Student: The target is a DUF2470 domain-containing protein from Prochlorococcaceae: MSADPLTAAVSERICKHMNDDHADAVLSYARHYGGIQQADQARMLAIHPDAMELEVDGATIRVPFDHTLGDSEDAHRTLVAMLRALPGPA

The starting antibody Fv, with heavy (HC) and light (LC) chains each numbered sequentially, is: VH: QVQLVQSGAEVKKPGSSVKVSCKASGGTSSSRNDIWVRQAPGQGLEWMGRIRPSNGKTNYAQKFQGRVTITADKSTTTAYMELSSLRSEDTAVYYCARRGKDNALQVTRDWGQGTLVTVSS VL: DIQMTQSPSTLSASVGDRVTITCRASQSIFFLLAWYQQKPGKAPKLLIYKADELESGVPSRFSGSGSGTEFTLTISSLQPDDFATYYCQQAYYHPYTFGQGTKLEIK

Tutor: Every structure and binding outcome here comes from prediction, and none from measurement.

Student: What happens in the first step, with HC Q106Y, LC F31D and LC Y93H?

Tutor: HC Q106 hydrogen-bonds to the backbone of target D21, LC F31 rests against target V80 and R84, and LC Y93 against target H17 and D21. Predicted affinity decreases sharply, and no reliable pose emerges. A charge beside hydrophobic V80 may be costly, but the three effects cannot be separated.

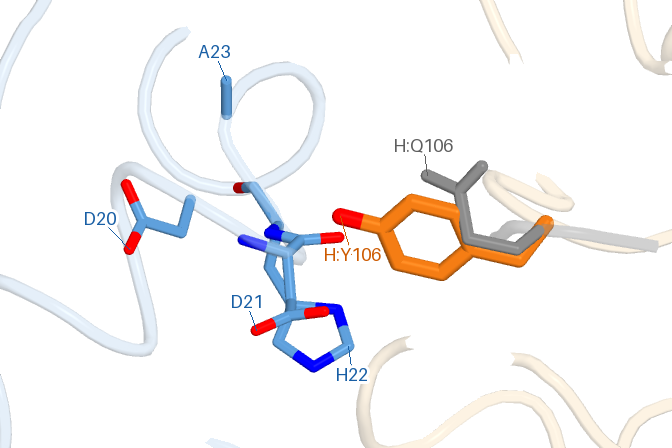
HC Q106Y is overlaid on the earlier pose near target D20 to A23, with the old side chain gray, the new one orange and target residues blue. Each close-up shows one of several predicted models, with close polar atoms joined by dashes; the description keeps to bonds found in a majority of the models.

Student: Back on the starting baseline, what about LC Y96T?

Tutor: The tyrosine hydrogen-bonds to target D21, and the calculation disfavors replacing it. Threonine makes no lasting contact, LC Y93 loses its packing, and LC H94 loses its backbone bond to D21. These losses apparently outweigh extra packing by LC Y92 and a new salt bridge from HC R50 to D21.

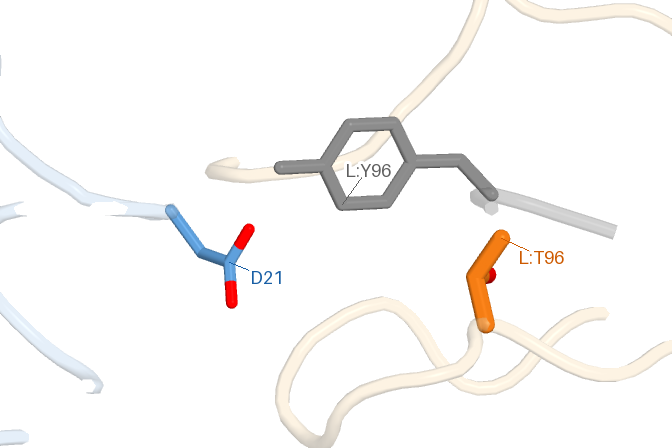
LC Y96T is shown beside target D21.

Student: And HC R50Y with LC F30N and LC H94N?

Tutor: HC R50 bonds to the target D20 backbone, LC F30 covers target H76, R77 and V80, and LC H94 hydrogen-bonds to and leans on target D21. The calculation strongly disfavors this set and cannot place the antibody with confidence. Disturbing the acidic patch and the helix face together is probably too much.

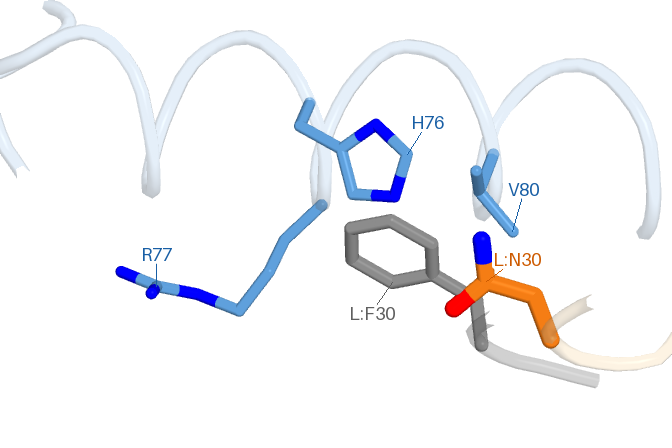
LC F30N appears with target H76, R77 and V80.

Student: How do HC R52S, HC L105D and LC F31L fare?

Tutor: HC R52 bonds to the target D20 backbone, HC L105 grazes target L83, and LC F31 lies on target V80 and R84. Predicted affinity decreases. LC L31 keeps both partners, while neither new HC residue holds a contact. Aspartate may suit the hydrophobic L83 poorly, though it is not tested alone.

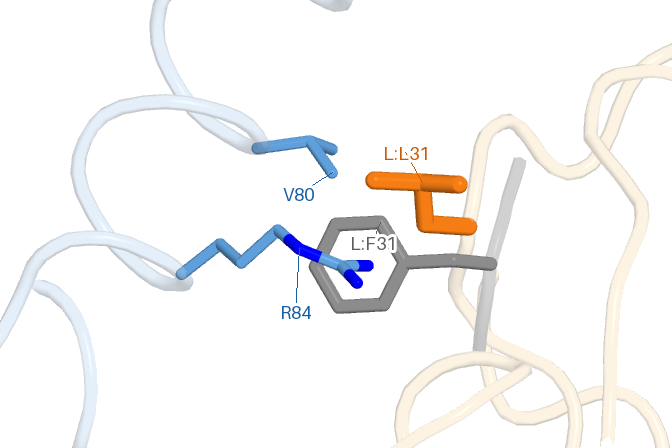
LC F31L is drawn with target V80 and R84.

Student: What does HC R52G do by itself?

Tutor: It removes the arginine that bonds to target D20, yet predicted affinity is about unchanged, so the baseline stays. Glycine supplies no replacement contact. That bond therefore looks dispensable, which points to the other substitutions as the likelier trouble in the previous step.

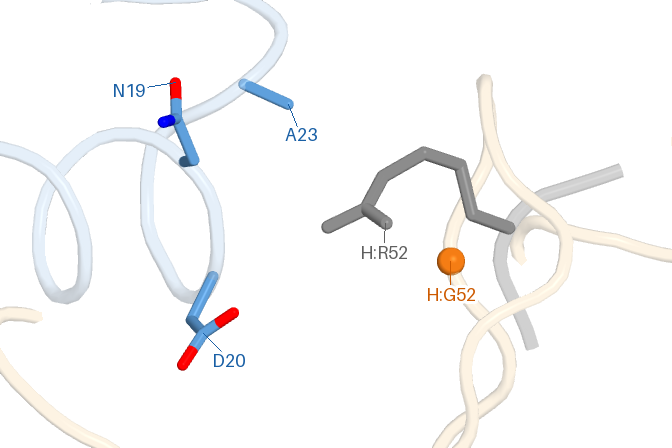
HC R52G is shown near target N19, D20 and A23.

Student: What about LC F31Y, L32I and Y92V together?

Tutor: LC F31 meets target V80 and R84, and LC L32 brushes target H22 and L83. LC Y92 sits against target H17 and hydrogen-bonds to target H76 and, through its backbone, H22. There is a large decrease in predicted affinity, with no trustworthy pose. Valine may be too small to span those histidines, although the other substitutions could contribute.

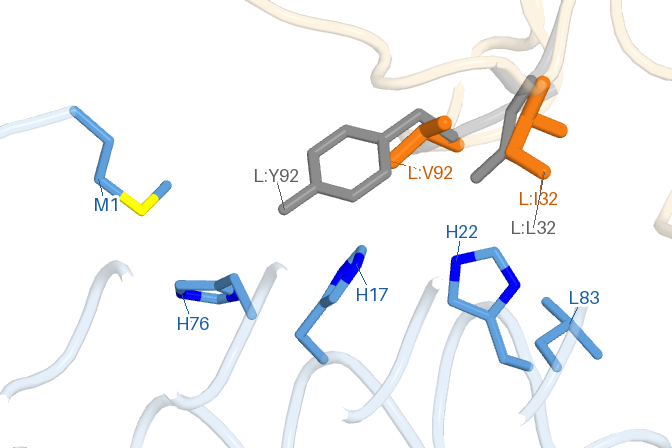
LC Y92V and L32I are overlaid on the earlier pose with target M1, H17, H22, H76 and L83.

Student: And LC Y93A?

Tutor: This ring lies against target H17 and D21. The calculation is essentially indifferent. Alanine hardly reaches either residue, while LC F31 gains contact with target L83, so the ring seems to add little.

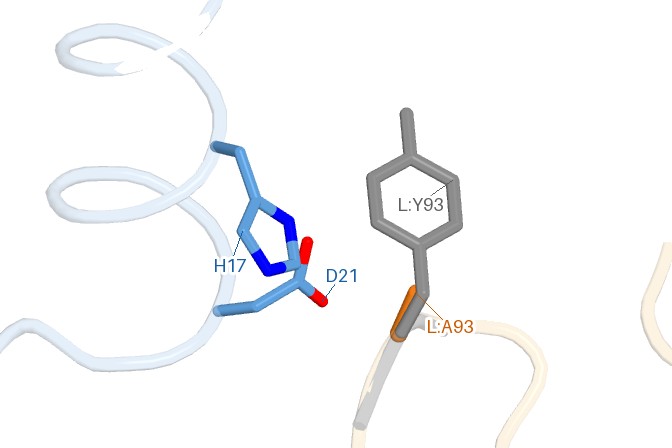
LC Y93A appears beside target H17 and D21.

Student: What comes of HC N103Q?

Tutor: The asparagine only skims target D24, S28, L86 and P87. Predicted affinity holds level. Glutamine just brushes D24, and exchanging similar amides at the rim plausibly matters little.

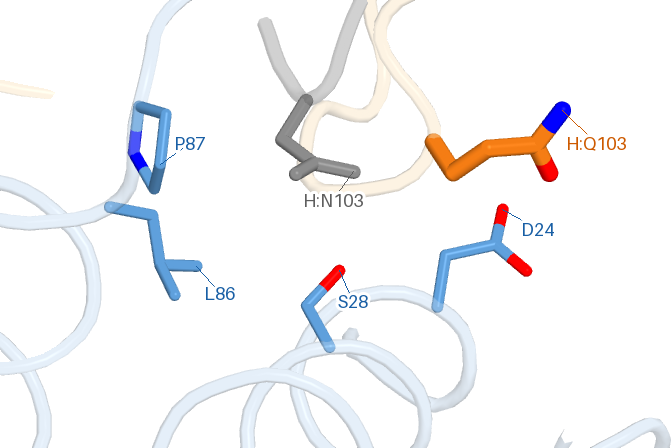
HC N103Q is drawn with target D24, S28, L86 and P87.

Student: How about HC L105I, HC Q106R and LC F30L?

Tutor: The old residues respectively graze target L83, bond to the target D21 backbone, and cover target H76, R77 and V80. This step is heavily disfavored by the calculation, leaving the pose uncertain. Arginine may crowd the site by D21, or leucine may cover the helix less well than a flat ring.

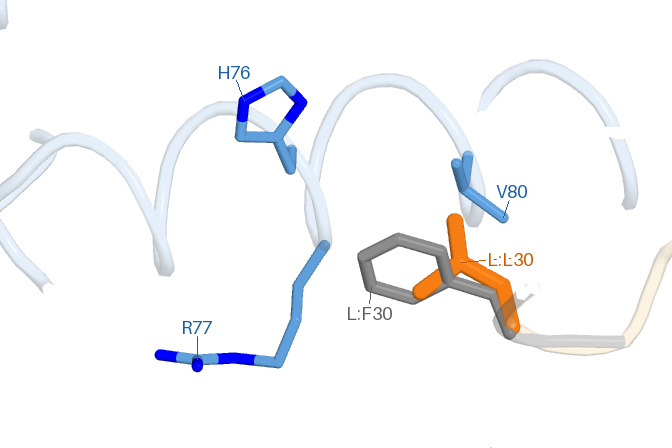
LC F30L is overlaid on the earlier pose beside target H76, R77 and V80.

Student: What does LC Y92W give?

Tutor: The tyrosine engages target H17, H22 and H76. Predicted affinity increases, and this design becomes the baseline. Tryptophan presses against all three histidines and target V80, with backbone hydrogen bonds to H17 and H22. Its broader ring probably fills the space between the helices better, repaying the lost hydrogen bond to H76.

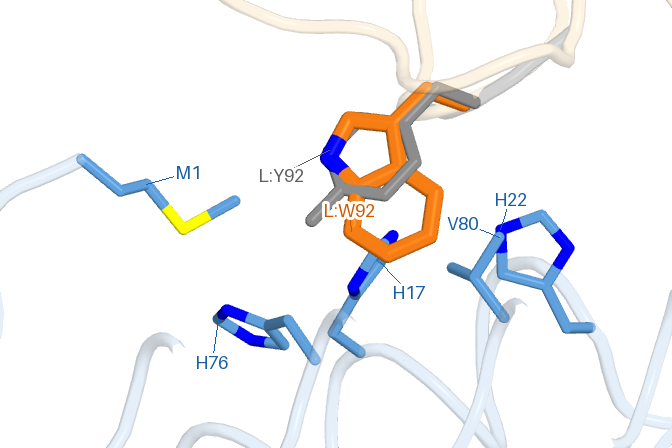
LC Y92W is shown among target M1, H17, H22, H76 and V80.

Student: On that baseline, what follows from HC K101R, HC Q106N and LC F30Y?

Tutor: HC K101 scarcely reaches target P89, HC Q106 bonds to the target D21 backbone, and LC F30 covers target H76, R77 and V80. The calculation favors the combination, so all three join the baseline. HC R101 has no stable contact, HC N106 keeps the backbone bond with a shorter amide, and LC Y30 keeps the packing while adding a hydrogen bond to H76. That hydroxyl may help, but no single substitution can take the credit.

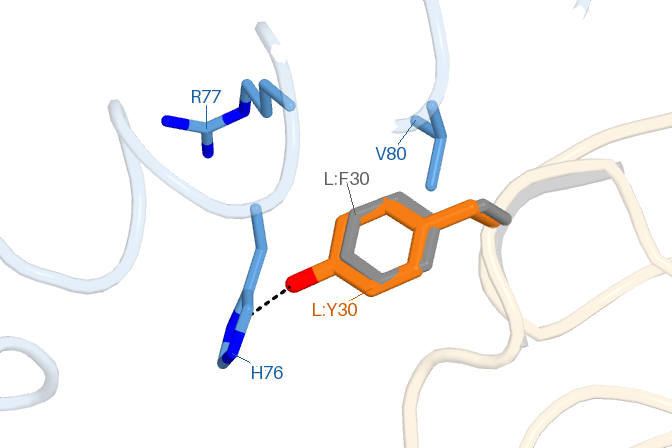
LC F30Y appears against target H76, R77 and V80.

Student: What about LC Y96F?

Tutor: This removes the hydroxyl that bonds to target D21. Predicted affinity barely moves, and tyrosine stays. Phenylalanine rests against D21 and HC R50 gains a salt bridge to it. Meanwhile, a bridge from HC K57 to target D20 disappears, as do the LC Y30 bond to target H76 and LC Y93 packing on D21. Given the threonine result, the ring may matter more than its hydroxyl.

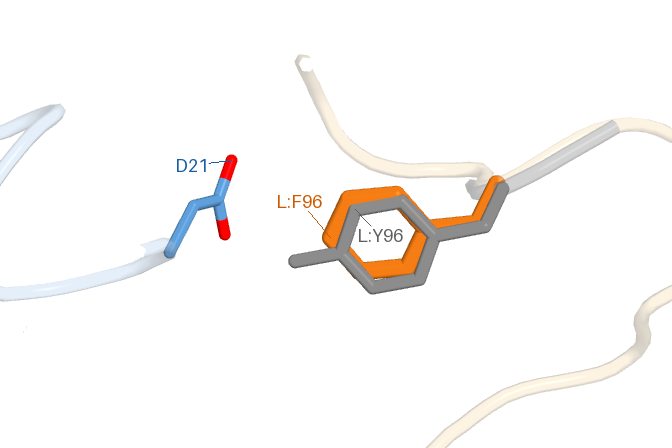
LC Y96F is drawn next to target D21.

Student: And HC S54Y, HC G100D and LC F31V?

Tutor: Neither HC residue has a persistent contact, while LC F31 meets target V80 and R84. The calculation shows no real preference, so the baseline stands. HC Y54 hydrogen-bonds to target D24, HC D100 stays unengaged, and LC V31 retains only R84. A gain and a loss may cancel.

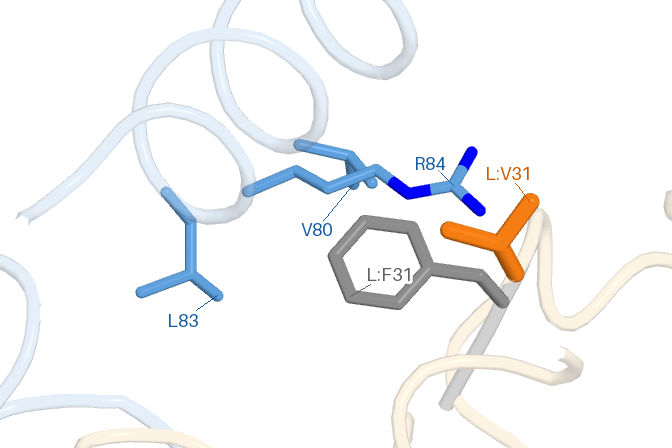
LC F31V is shown with target V80, L83 and R84.

Student: What does HC G100D do alone?

Tutor: The glycine has no regular partner on the target. Predicted affinity is again much the same, and the substitution is not kept. Aspartate finds no partner either. HC R52 and K57 lose their links to target D20, suggesting that those contribute little.

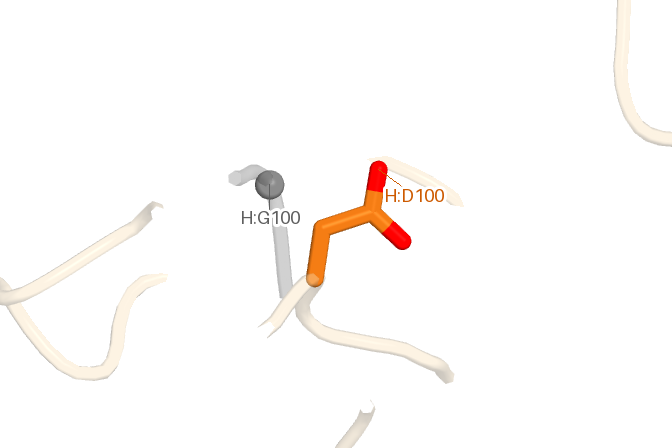
HC G100D is shown with the old binder overlaid on the new pose and no target residue near enough to draw.

Student: How do HC N59D, LC Y30F and LC K50R turn out?

Tutor: HC N59 lightly touches target D20, LC Y30 covers the helix and bonds to target H76, and the LC K50 backbone bonds to target R84. The set is disfavored by the calculation. HC D59 makes no consistent contact, and LC F30 packs without the hydrogen bond. LC R50 keeps its bond and adds one to the R84 backbone, but brings like charges close. That repulsion, the missing hydroxyl or an acid near D20 could each be responsible.

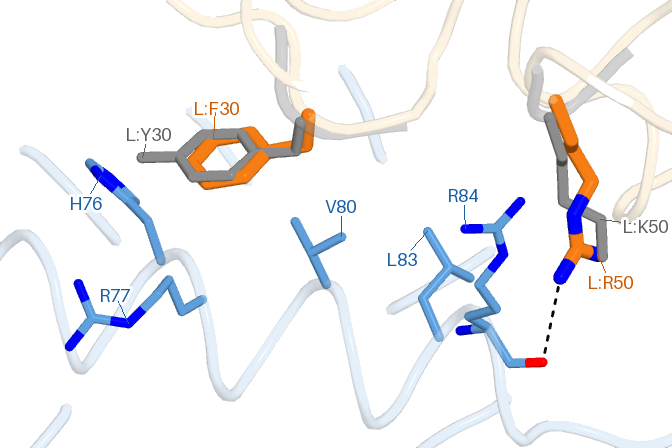
LC Y30F and K50R appear with target H76, R77, V80, L83 and R84.

Student: What about LC Y93K?

Tutor: The tyrosine contacts target H17 and D21. No appreciable change in predicted affinity follows, and the baseline is retained. Lysine still lies along H17, and together with alanine it suggests a tolerant position.

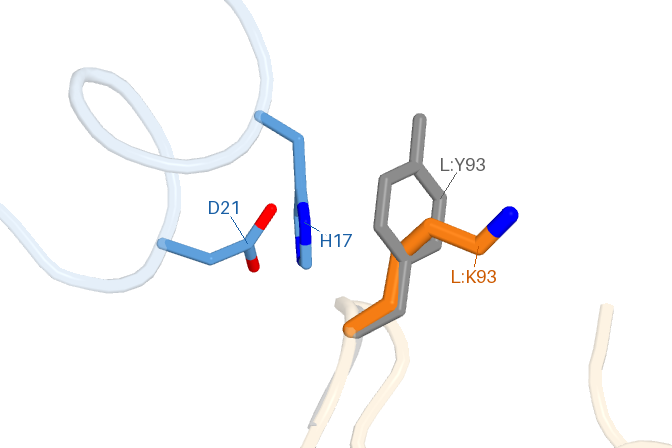
LC Y93K is drawn beside target H17 and D21.

Student: And HC T28S?

Tutor: The threonine holds no contact with the target. The calculation treats the substitution as neutral, and it is not carried forward. Serine is equally uninvolved, as expected away from the interface.

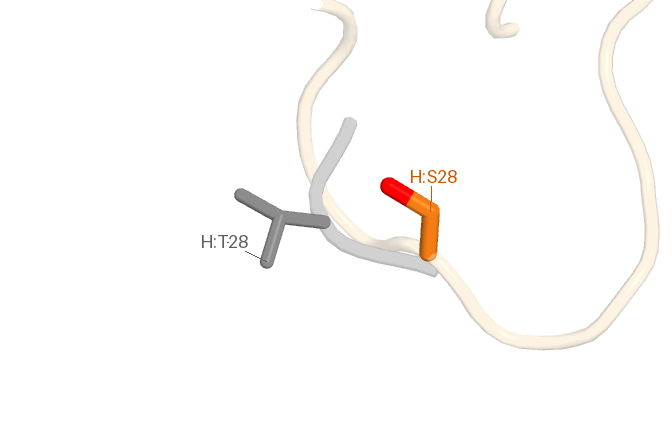
HC T28S is shown with no target residue close enough to draw.

Student: Which design is best overall, and what does this target want?

Tutor: The best carries LC Y92W, LC F30Y, HC K101R and HC Q106N, with a large increase in predicted affinity over the start and a confidently modelled interface: VH: QVQLVQSGAEVKKPGSSVKVSCKASGGTSSSRNDIWVRQAPGQGLEWMGRIRPSNGKTNYAQKFQGRVTITADKSTTTAYMELSSLRSEDTAVYYCARRGRDNALNVTRDWGQGTLVTVSS VL: DIQMTQSPSTLSASVGDRVTITCRASQSIYFLLAWYQQKPGKAPKLLIYKADELESGVPSRFSGSGSGTEFTLTISSLQPDDFATYYCQQAWYHPYTFGQGTKLEIK

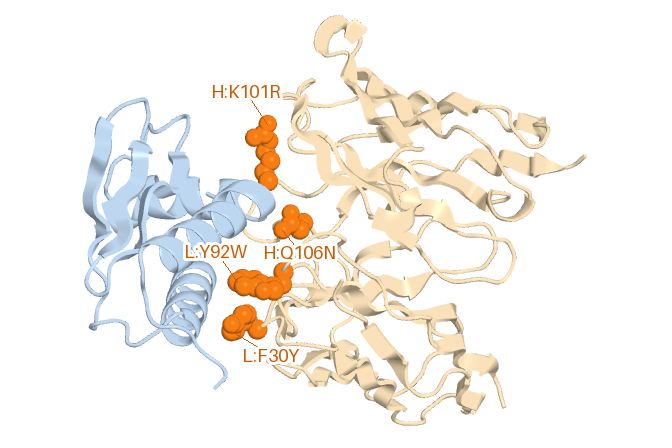
The whole final complex shows the target in pale blue and the binder in pale orange, with side chains that differ from the start as orange spheres.

Tutor: The predictions favor broad aromatics against the target's histidines and helix face: tryptophan at LC 92 among H17, H22, H76 and V80, and tyrosine at LC 30 over H76, R77 and V80. Nearby, the best design keeps hydrophobic LC F31, while the LC K50 backbone and an untested salt bridge from LC D52 hold target R84.

At target D21, the predictions favor a ring at LC 96, alongside an amide at HC 106 and hydrogen bonds from LC H94. HC R50 and R99 meet the acidic target D20 and D24, though neither is varied alone. HC 28, 52, 100 and 103 and LC 93 tolerate the single substitutions tried.

The calculation argues against shrinking LC 96 to threonine. With less certainty, because these come only in combinations, it also disfavors losing the ring at LC 30 or 92, a bulky residue at HC 106, aspartate at LC 31, and arginine at LC 50 beside target R84.